# Nanobody design against an iron dependent repressor DNA binding domain

The target is the iron dependent repressor N-terminal DNA binding domain protein from Eubacteriales.

Target sequence: MLTYAQKKYLFAIYRLGQTGGVISSSDVSRLVGVSKASTVKMTQRLSDEGYILKEPYGKISLTDAGIKASSALFSSCLILCDFLKNRVGIDEKEADEDAVRIVAQVSENTVDKLVRFALGDAVNA

Starting nanobody, numbered sequentially along the chain: QVQLVESGGGPVEAGGSLRLSCAASGRTFRILMLAWFRQAPGKEREFLSVLYKALDEASIADSVKGRFTMSRDPAKITVYLQMNGLKPEDTAVYYCAAQTGGRSLKKDKEDGYDDWGQGTQVTVSS

Predicted starting complex, target first:
């Protein structure tokens, strides 16, 4: 089960991978806004749990499990951001920030139910 | 934009099986939902199934439940439609479609889907 911190790192790694470039621990540290020591510790934990691979020269890549987990988290963020913006009336910047907070900090069961609610007719049948 | 390419269609005998594939490329990280539709000659497009990317969960239309299943390859943005017990009335062009958000999400309405593949023909002989 992913912790809040693990989700933040997976978000960062997934976003960095979308640019097509090499993902380094330095880039992760900068994007997450934490020390290099914290980044090394967390990336080792994510590697031990099978979400990333540590490669030569400080390169990081997502495993299949890592891609699945981070893609689902990112998709949940997009759904909740759209809901907050278009149904609740939150401005775009705040909606994006709050969607990330919800997905990363709220229990998985609650996020699942919120995503299902935000999808509305798209999932209720 | 997302580009979708269907494959795996063709002729098949009644009672047979086919597995359709839909490969996505482009801005695939933006995909929220991937769906299969079909259109028989002279008919409107019919919703068959949808995969909710955030839930890693599929929903299947009642008309094909028990015969068709939808799945995906987690390492690729590729979804599959496994079709078993095929009947002549399943003859149609099968389409893959994606919703990337920015408007009201709709499970089974074609006007909710932003990107469509070219379609793949399935022909079931009696």
């Amino acid at each position: 089960m992913l912790t809040y911190a693990q989700k933040k790192y997976l978000f960062a790694i997934y976003r960095l991978g979308q640019t097509g470039g090499v993902i380094s621990s330095s880039d992760v540290s900068r994007l997450v806004g934490v020390s290099k020591a914290s980044t090394v510790k967390m990336t080792q934990r994510l590697s031990d749990e099978g979400y990333i691979l540590k490669e030569p020269y400080g390169k990081i890549s997502l495993t299949d499990a890592g891609i699945k987990a981070s893609s689902a988290l990112f998709s949940s963020c997009l759904i909740l951001c759209d809901f907050l913006k278009n149904r609740v009336g939150i401005d775009e910047k705040e909606a994006d920030e709050d969607a990330v907070r919800i997905v990363a900090q709220v229990s998985e069961n609650t996020v699942d139910k919120l995503v299902r609610f935000a999808l509305g007719d798209a999932v209720n049948a | 934009q997302v580009q979708l390419v269907e494959s795996g269609g063709g002729p098949v005998e009644a009672g047979g099986s086919l597995r359709l594939s839909c490969a996505a490329s482009g801005r695939t990280f933006r995909i929220l939902m991937l769906a299969w539709f079909r259109q028989a000659p002279g008919k409107e497009r019919e919703f068959l199934s949808v995969l909710y990317k955030a839930l890693d969960e599929a929903s299947i239309a009642d008309s094909v439940k028990g015969r068709f299943t939808m799945s995906r390859d987690p390492a690729k943005i590729t979804v599959y439609l496994q079709m078993n017990g095929l009947k002549p009335e399943d003859t149609a062009v099968y389409y893959c479609a994606a919703q990337t958000g920015g408007r009201s999400l709709k499970k089974d309405k074609e006007d909710g889907y932003d990107d469509w593949g070219q379609g793949t023909q399935v022909t079931v002989s009696s």

All structures and effects on binding described here are computed, and none is measured.

## CDR contacts near the target's C-terminal end

The first mutant has isoleucine in place of Leu55 in CDR2 and proline in place of Leu105 in CDR3. Leu55 packs against the target's Val115 and Arg116, while Leu105 only grazes its Leu119 and Ala122. The pair is predicted to impair binding, so the starting design remains the running best. No reliable pose emerges. Isoleucine branches closer to the backbone than leucine and proline restricts a loop, so either could disturb the fit.

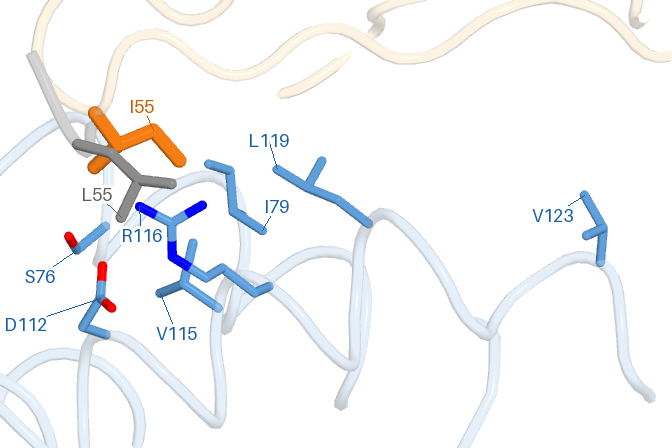
Isoleucine in place of Leu55 beside target Val115, Arg116 and Leu119, with the old side chain gray, the new one orange and target residues blue. Throughout, dashed lines are the polar contacts of just the one model drawn; only those that persist from model to model count as bonds in the text.

Next come isoleucine in place of Tyr52 and asparagine in place of Asp56, both in CDR2. Tyr52 hydrogen-bonds to the backbone of target Ala122 and packs on Ala122 and Val123; Asp56 has no lasting contact. Predicted affinity is essentially unchanged, and neither edit is kept. The pose shifts: Ile52 lies against target Leu119, Asn56 stays free, and binder Leu55 and Leu105 gain contacts while Phe29, Met33 and Pro74 lose some. The new packing may offset what is lost.

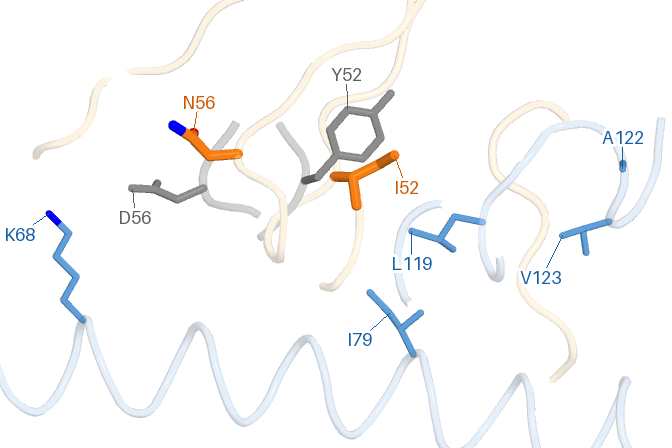
Isoleucine in place of Tyr52 and asparagine in place of Asp56, with target Lys68, Leu119, Ala122 and Val123.

Tyrosine in place of Phe29 in CDR1 is paired with valine in place of Leu105. Phe29 rests against target Tyr14, Gln18 and Phe74, whereas Leu105 barely reaches Leu119 and Ala122. This mutant is predicted to bind far worse and is dropped. Its placement on the target is uncertain. The added hydroxyl may suit the aromatic patch poorly, or valine may be too short for CDR3.

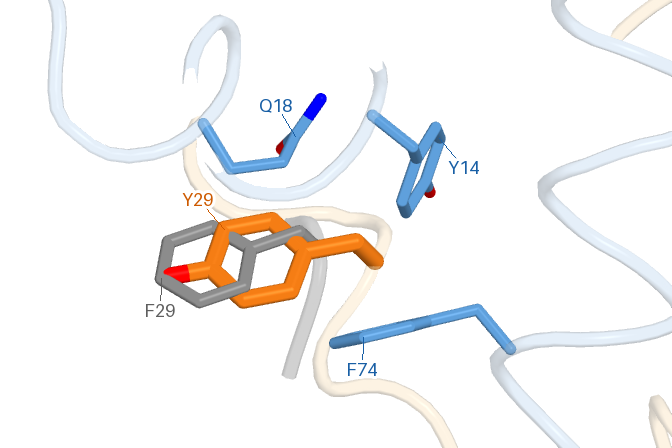
Tyrosine in place of Phe29, with target Tyr14, Gln18 and Phe74.

Another mutant carries arginine in place of Met33 and phenylalanine in place of Tyr52. Both original residues touch target Ala122, and Tyr52 also bonds to its backbone and packs on Val123. Predicted affinity falls, leaving the running best as it is. The model settles on no dependable pose. Phenylalanine cannot form the hydrogen bond, but the earlier isoleucine mutant holds level without it, so the new charge near a nonpolar surface is also a plausible cause.

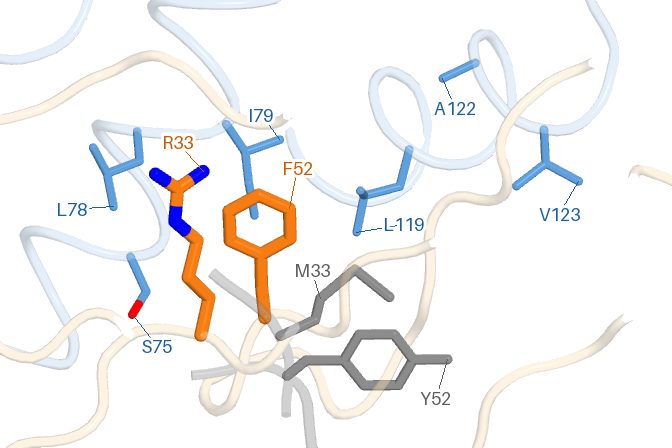
Phenylalanine in place of Tyr52 and arginine in place of Met33, with target Ile79, Leu119, Ala122 and Val123.

## The helix around target Ser75

Asparagine in place of Leu32 comes with serine in place of Lys53. Leu32 covers target Ser75, Leu78 and Ile79, and Lys53 hydrogen-bonds to Ser71 while lying along Ser75. These edits are predicted to diminish binding and are discarded. There is no trustworthy pose to inspect, though small polar side chains would probably cover this part of the helix less well.

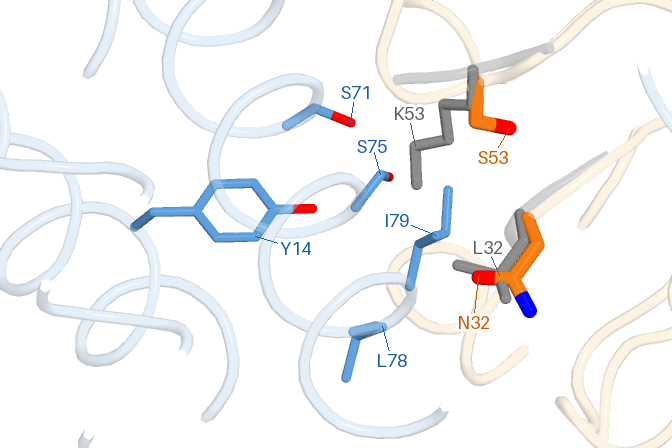
Asparagine in place of Leu32 and serine in place of Lys53, laid onto the earlier design's pose beside target Ser71, Ser75, Leu78 and Ile79.

The following mutant has alanine in place of Arg30 and glutamate in place of Ala54. Arg30 only brushes target Leu78, while Ala54 sits against Ser75 and Ser76. It is predicted to bind worse and is set aside. With the pose unresolved, one possible reading is that a long, charged side chain does not fit where a methyl group meets the helix.

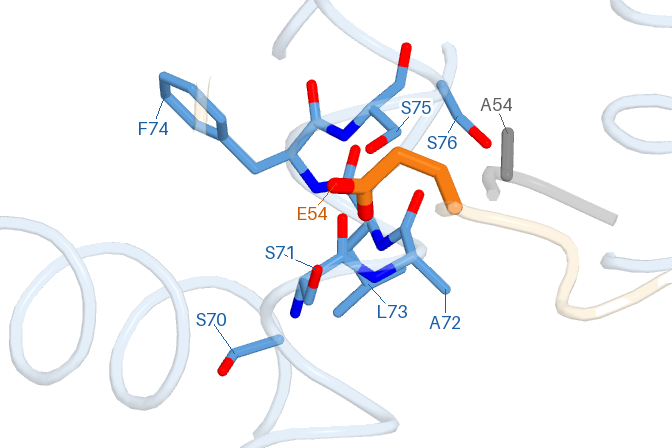
Glutamate in place of Ala54, laid onto the earlier design's pose beside target Ala72, Ser75 and Ser76.

Serine in place of Arg30 is then combined with glycine in place of Leu105. Both old residues are peripheral, with Arg30 skimming target Leu78 and Leu105 skimming Leu119 and Ala122. Predicted affinity falls sharply, and the edits are not kept. No convincing pose forms, and such faint contacts do not explain so large a loss. These residues may help shape their loops.

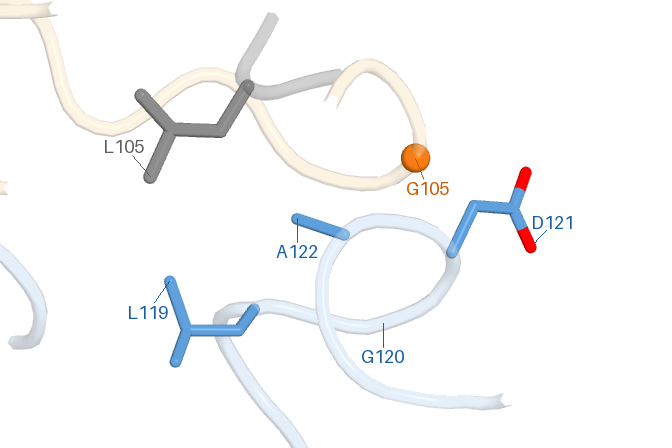
Glycine in place of Leu105, laid onto the earlier design's pose beside target Leu119 and Ala122.

Tyrosine in place of Phe29 returns, now with serine in place of Tyr52. The edits affect the ring that meets target Tyr14, Gln18 and Phe74 and the one that meets Ala122 and Val123. The combination is predicted to impair binding, so the starting design stands. Again the pose is uncertain. Both mutants with Tyr29 lose ground, which casts suspicion on the hydroxyl, although serine at 52 also removes considerable packing surface.

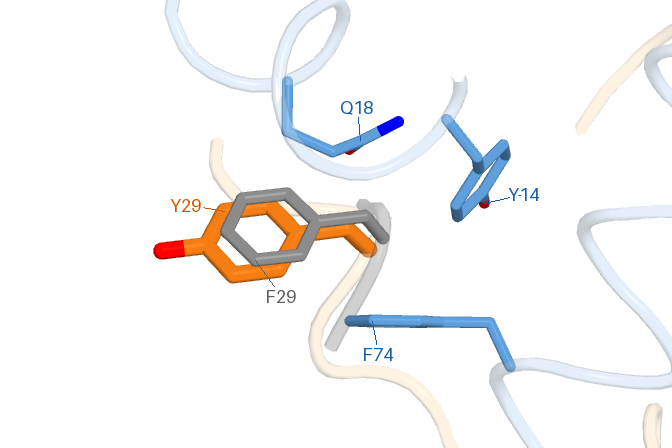
Tyrosine in place of Phe29, shown against target Tyr14, Gln18 and Phe74.

A further mutant puts isoleucine in place of Leu32 and isoleucine in place of Lys53. Leu32 touches target Ser75, Leu78 and Ile79, and Lys53 packs on Ser75 and bonds to Ser71. The pair is predicted to improve binding and becomes the running best. Ile32 retains Leu78 and Ile79, while Ile53 packs on Ser71 and Ser75. The nanobody's framework Arg72 now hydrogen-bonds to Ser71, and its Tyr52 reaches target Leu119, though Met33 leaves Ala122. Nonpolar cover probably suits this helix, with Arg72 taking over the polar role.

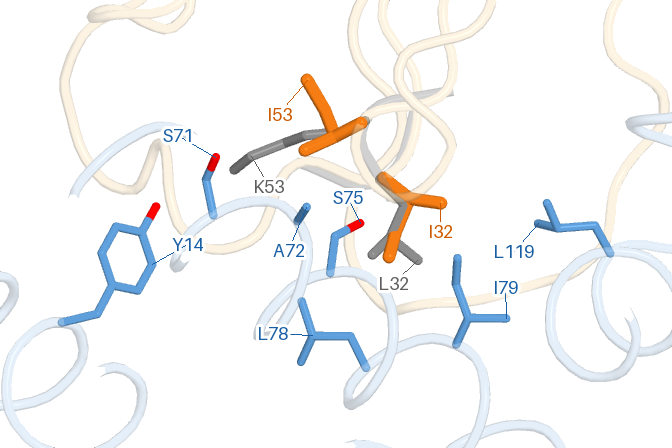
Isoleucine in place of both Leu32 and Lys53, with target Ser71, Ser75, Leu78 and Ile79.

## Packing across the target's helices

On this background, valine in place of Ile32 joins valine in place of Leu55. Ile32 contacts target Leu78 and Ile79, and Leu55 now spans Val115, Arg116 and Leu119. The mutant is predicted to bind worse than the running best and is dropped. Val32 keeps the same partners, but Val55 holds only Arg116. Too little reach at 55 is the likelier cause.

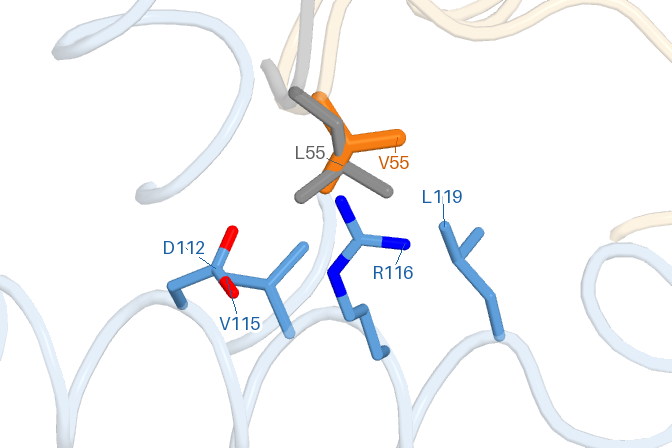
Valine in place of Leu55, with target Val115, Arg116 and Leu119.

Leucine in place of Ile32 restores the starting residue, alongside tyrosine in place of Gly102 in CDR3. Ile32 lies on target Leu78 and Ile79, and Gly102 hardly touches Asp82. Predicted affinity falls, so both edits are rejected. Leu32 keeps those partners. Tyr102 packs on Asp82, bonds to it through its own backbone, and hydrogen-bonds to the backbone of target Ala118. Binder Leu105 gains target Leu119, while framework Ala75 loses target Asp64. With so much gained, the contacts do not readily explain the decline.

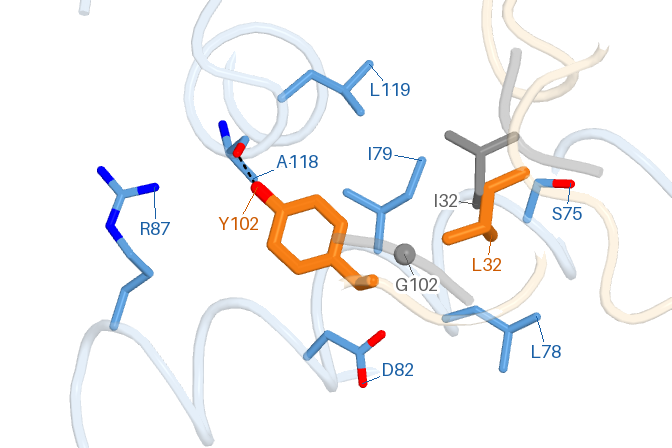
Tyrosine in place of Gly102 and leucine in place of Ile32, with target Leu78, Ile79, Asp82 and Ala118.

The next edits are serine in place of Phe29 and glycine in place of Lys107. Phe29 packs on target Tyr14, Gln18 and Phe74, and Lys107 on Ala122. Together they are predicted to diminish binding, and neither is retained. Ser29 touches only Tyr14 and Gly107 scarcely reaches Ala122, although binder Leu105 picks up target Leu119. Lost packing at both edges of the interface is the probable reason.

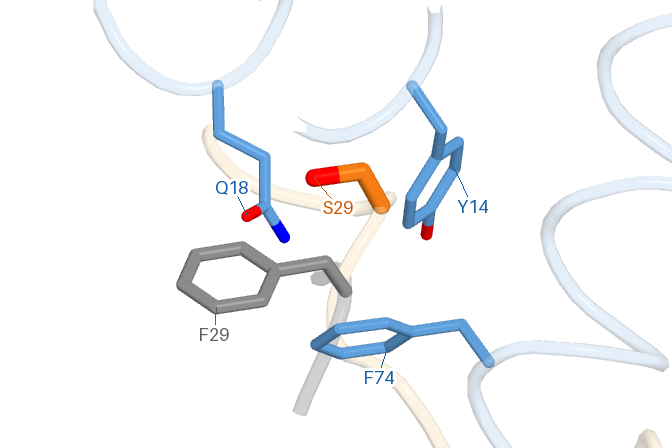
Serine in place of Phe29, with target Tyr14, Gln18 and Phe74.

Methionine in place of Ala54 is tried with glycine in place of Ser104. Ala54 fits against target Ser75 and Ser76, while Ser104 just grazes Ala122. Predicted affinity drops, and the running best is unchanged. Met54 extends to target Val115 and the pose shifts. The backbones of binder residues 102, 104 and 105 bond to target Asp82, but Ile53 loses Ser71 and Ser75, and Leu55 loses Val115. As with glutamate, extra bulk at 54 may push CDR2 out of its seat.

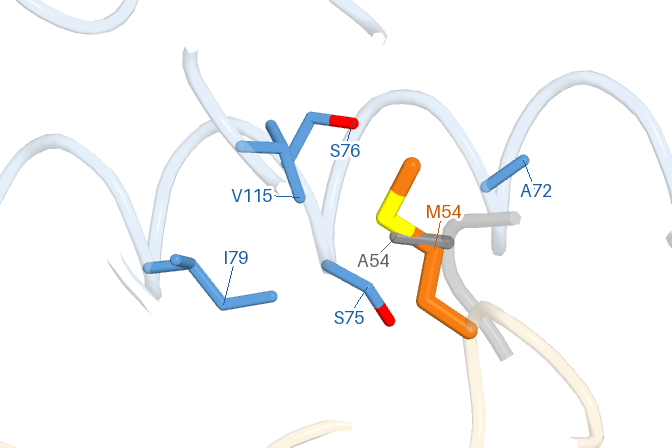
Methionine in place of Ala54, with target Ser75, Ser76 and Val115.

## CDR3 and the surface around target Asp82

Lysine in place of Arg103 accompanies phenylalanine in place of Leu105. Arg103 barely meets target Asp82, and Leu105 barely meets Ala122. This mutant is predicted to bind better and takes over as the running best. Lys103 makes no steady contact, whereas Phe105 packs on target Ile79, Asp82, Ala118 and Leu119. The ring appears to bridge the helices in a way leucine does not, making it the likelier contributor, though it is not tested alone.

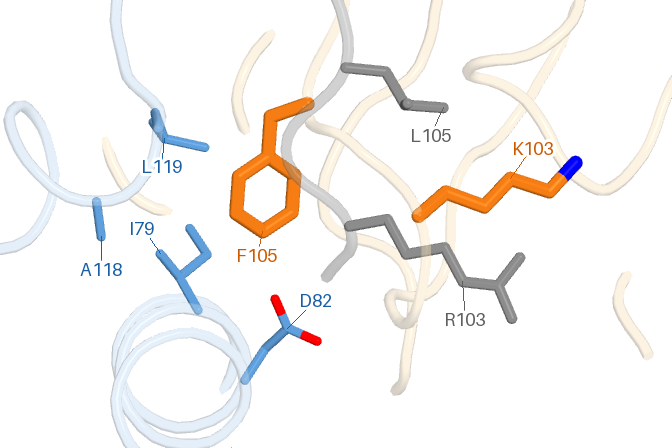
Phenylalanine in place of Leu105 and lysine in place of Arg103, with target Ile79, Asp82, Ala118 and Leu119.

Tyrosine in place of Lys103 and serine in place of Gly112 alter CDR3 residues that have no persistent contact with the target. They are predicted to impair binding and are not carried forward. Tyr103 finds target Asn86 and Ser112 remains out of contact, but binder Phe105 loses Ile79 and Ala118. The loop may rearrange, trading central packing for a peripheral contact.

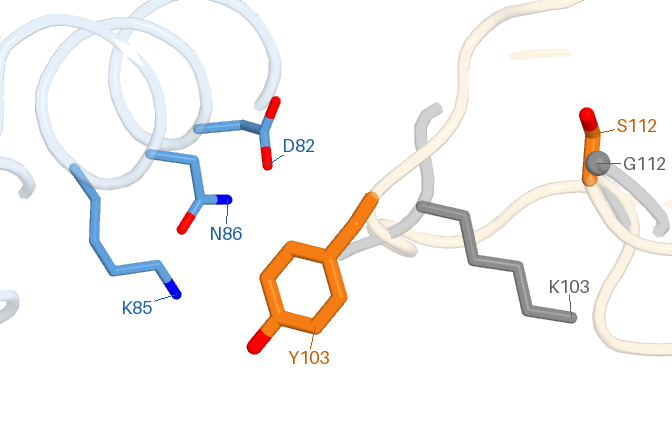
Tyrosine in place of Lys103 and serine in place of Gly112, with target Asp82, Lys85 and Asn86.

Another pairing is serine in place of Ile32 and aspartate in place of Lys107. Ile32 packs on target Leu78 and Ile79; Lys107 lies on Ala122 and here also hydrogen-bonds to its backbone. Predicted affinity falls, and the edits are abandoned. The backbones of Ser32 and binder Ala54 bond to target Ser75, but Asp107 hardly reaches Ala122, and Phe105 loses Ile79, Asp82 and Ala118. The new hydrogen bonds apparently cannot replace the nonpolar packing.

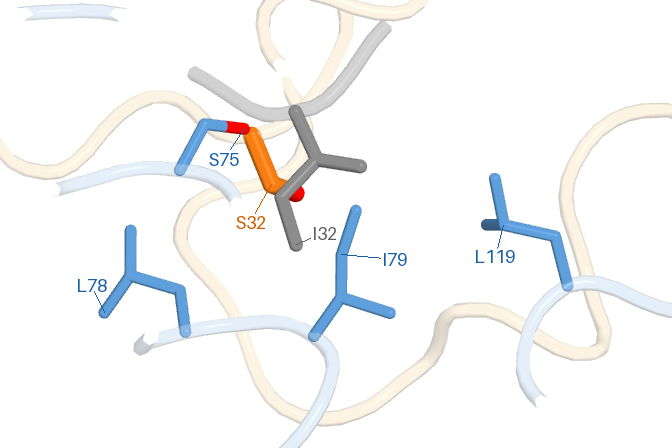
Serine in place of Ile32, with target Ser75, Leu78 and Ile79.

Phenylalanine in place of Leu55 is combined with proline in place of Gly101. In the running best, Leu55 touches target Arg116 and Val123, and Gly101 has no stable contact. The edits are predicted to boost binding, and both are kept. Phe55 packs on target Val115, Arg116 and Leu119, while Pro101 meets Leu78 and Asp82. The ring probably covers the helix more fully than leucine, isoleucine or valine, and proline may steady CDR3. Their contributions cannot be separated.

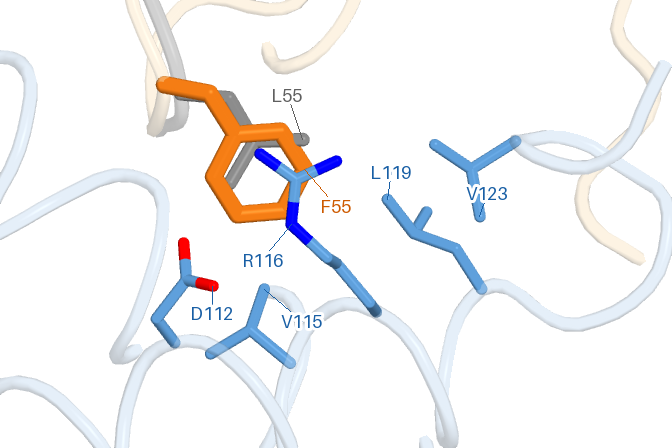
Phenylalanine in place of Leu55, with target Val115, Arg116 and Leu119.

## The interface as a whole

The best design overall carries Ile32, Ile53, Phe55, Pro101, Lys103 and Phe105. It is predicted to bind far better than the starting nanobody, with a confidently modelled interface.

Final sequence: QVQLVESGGGPVEAGGSLRLSCAASGRTFRIIMLAWFRQAPGKEREFLSVLYIAFDEASIADSVKGRFTMSRDPAKITVYLQMNGLKPEDTAVYYCAAQTPGKSFKKDKEDGYDDWGQGTQVTVSS

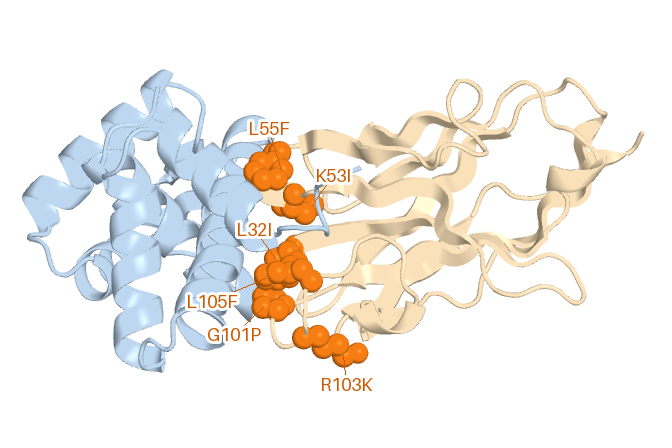
The whole final complex, with the target pale blue, the binder pale orange and side chains that differ from the start as orange spheres.

The predictions favor nonpolar coverage of the target's helices from Ser71 to Asp82 and from Val115 to Leu119. On the binder, that means isoleucine at 32 against Leu78 and Ile79, isoleucine at 53 over Ser71 and Ser75, phenylalanine at 55 along Val115, Arg116 and Leu119, and phenylalanine at 105 between the helices. Proline at 101 adds cover near Leu78. Phenylalanine remains the preferred residue at 29, facing target Gln18 and Phe74, as does a small alanine at 54. Tyr52 and Lys107 hold target Ala122, although 52 can accept isoleucine with a shift in pose.

Polar contacts complete the modelled interface. Binder Asp56 and Glu57 form salt bridges with target Lys68 and Arg116, binder Arg72 bonds to target Ser71, and the backbone of binder Gly102 bonds to target Asp82.

Since every edit comes with a partner, preferences at single positions remain inferences. With that limit, the predictions argue against small polar residues at 32 and 53, tyrosine or serine at 29, bulk at 54, isoleucine or valine at 55, proline, valine or glycine at 105, and shortening Arg30 or Lys107. They also disfavor new CDR3 contacts gained at the cost of packing by Ile53 or Phe105.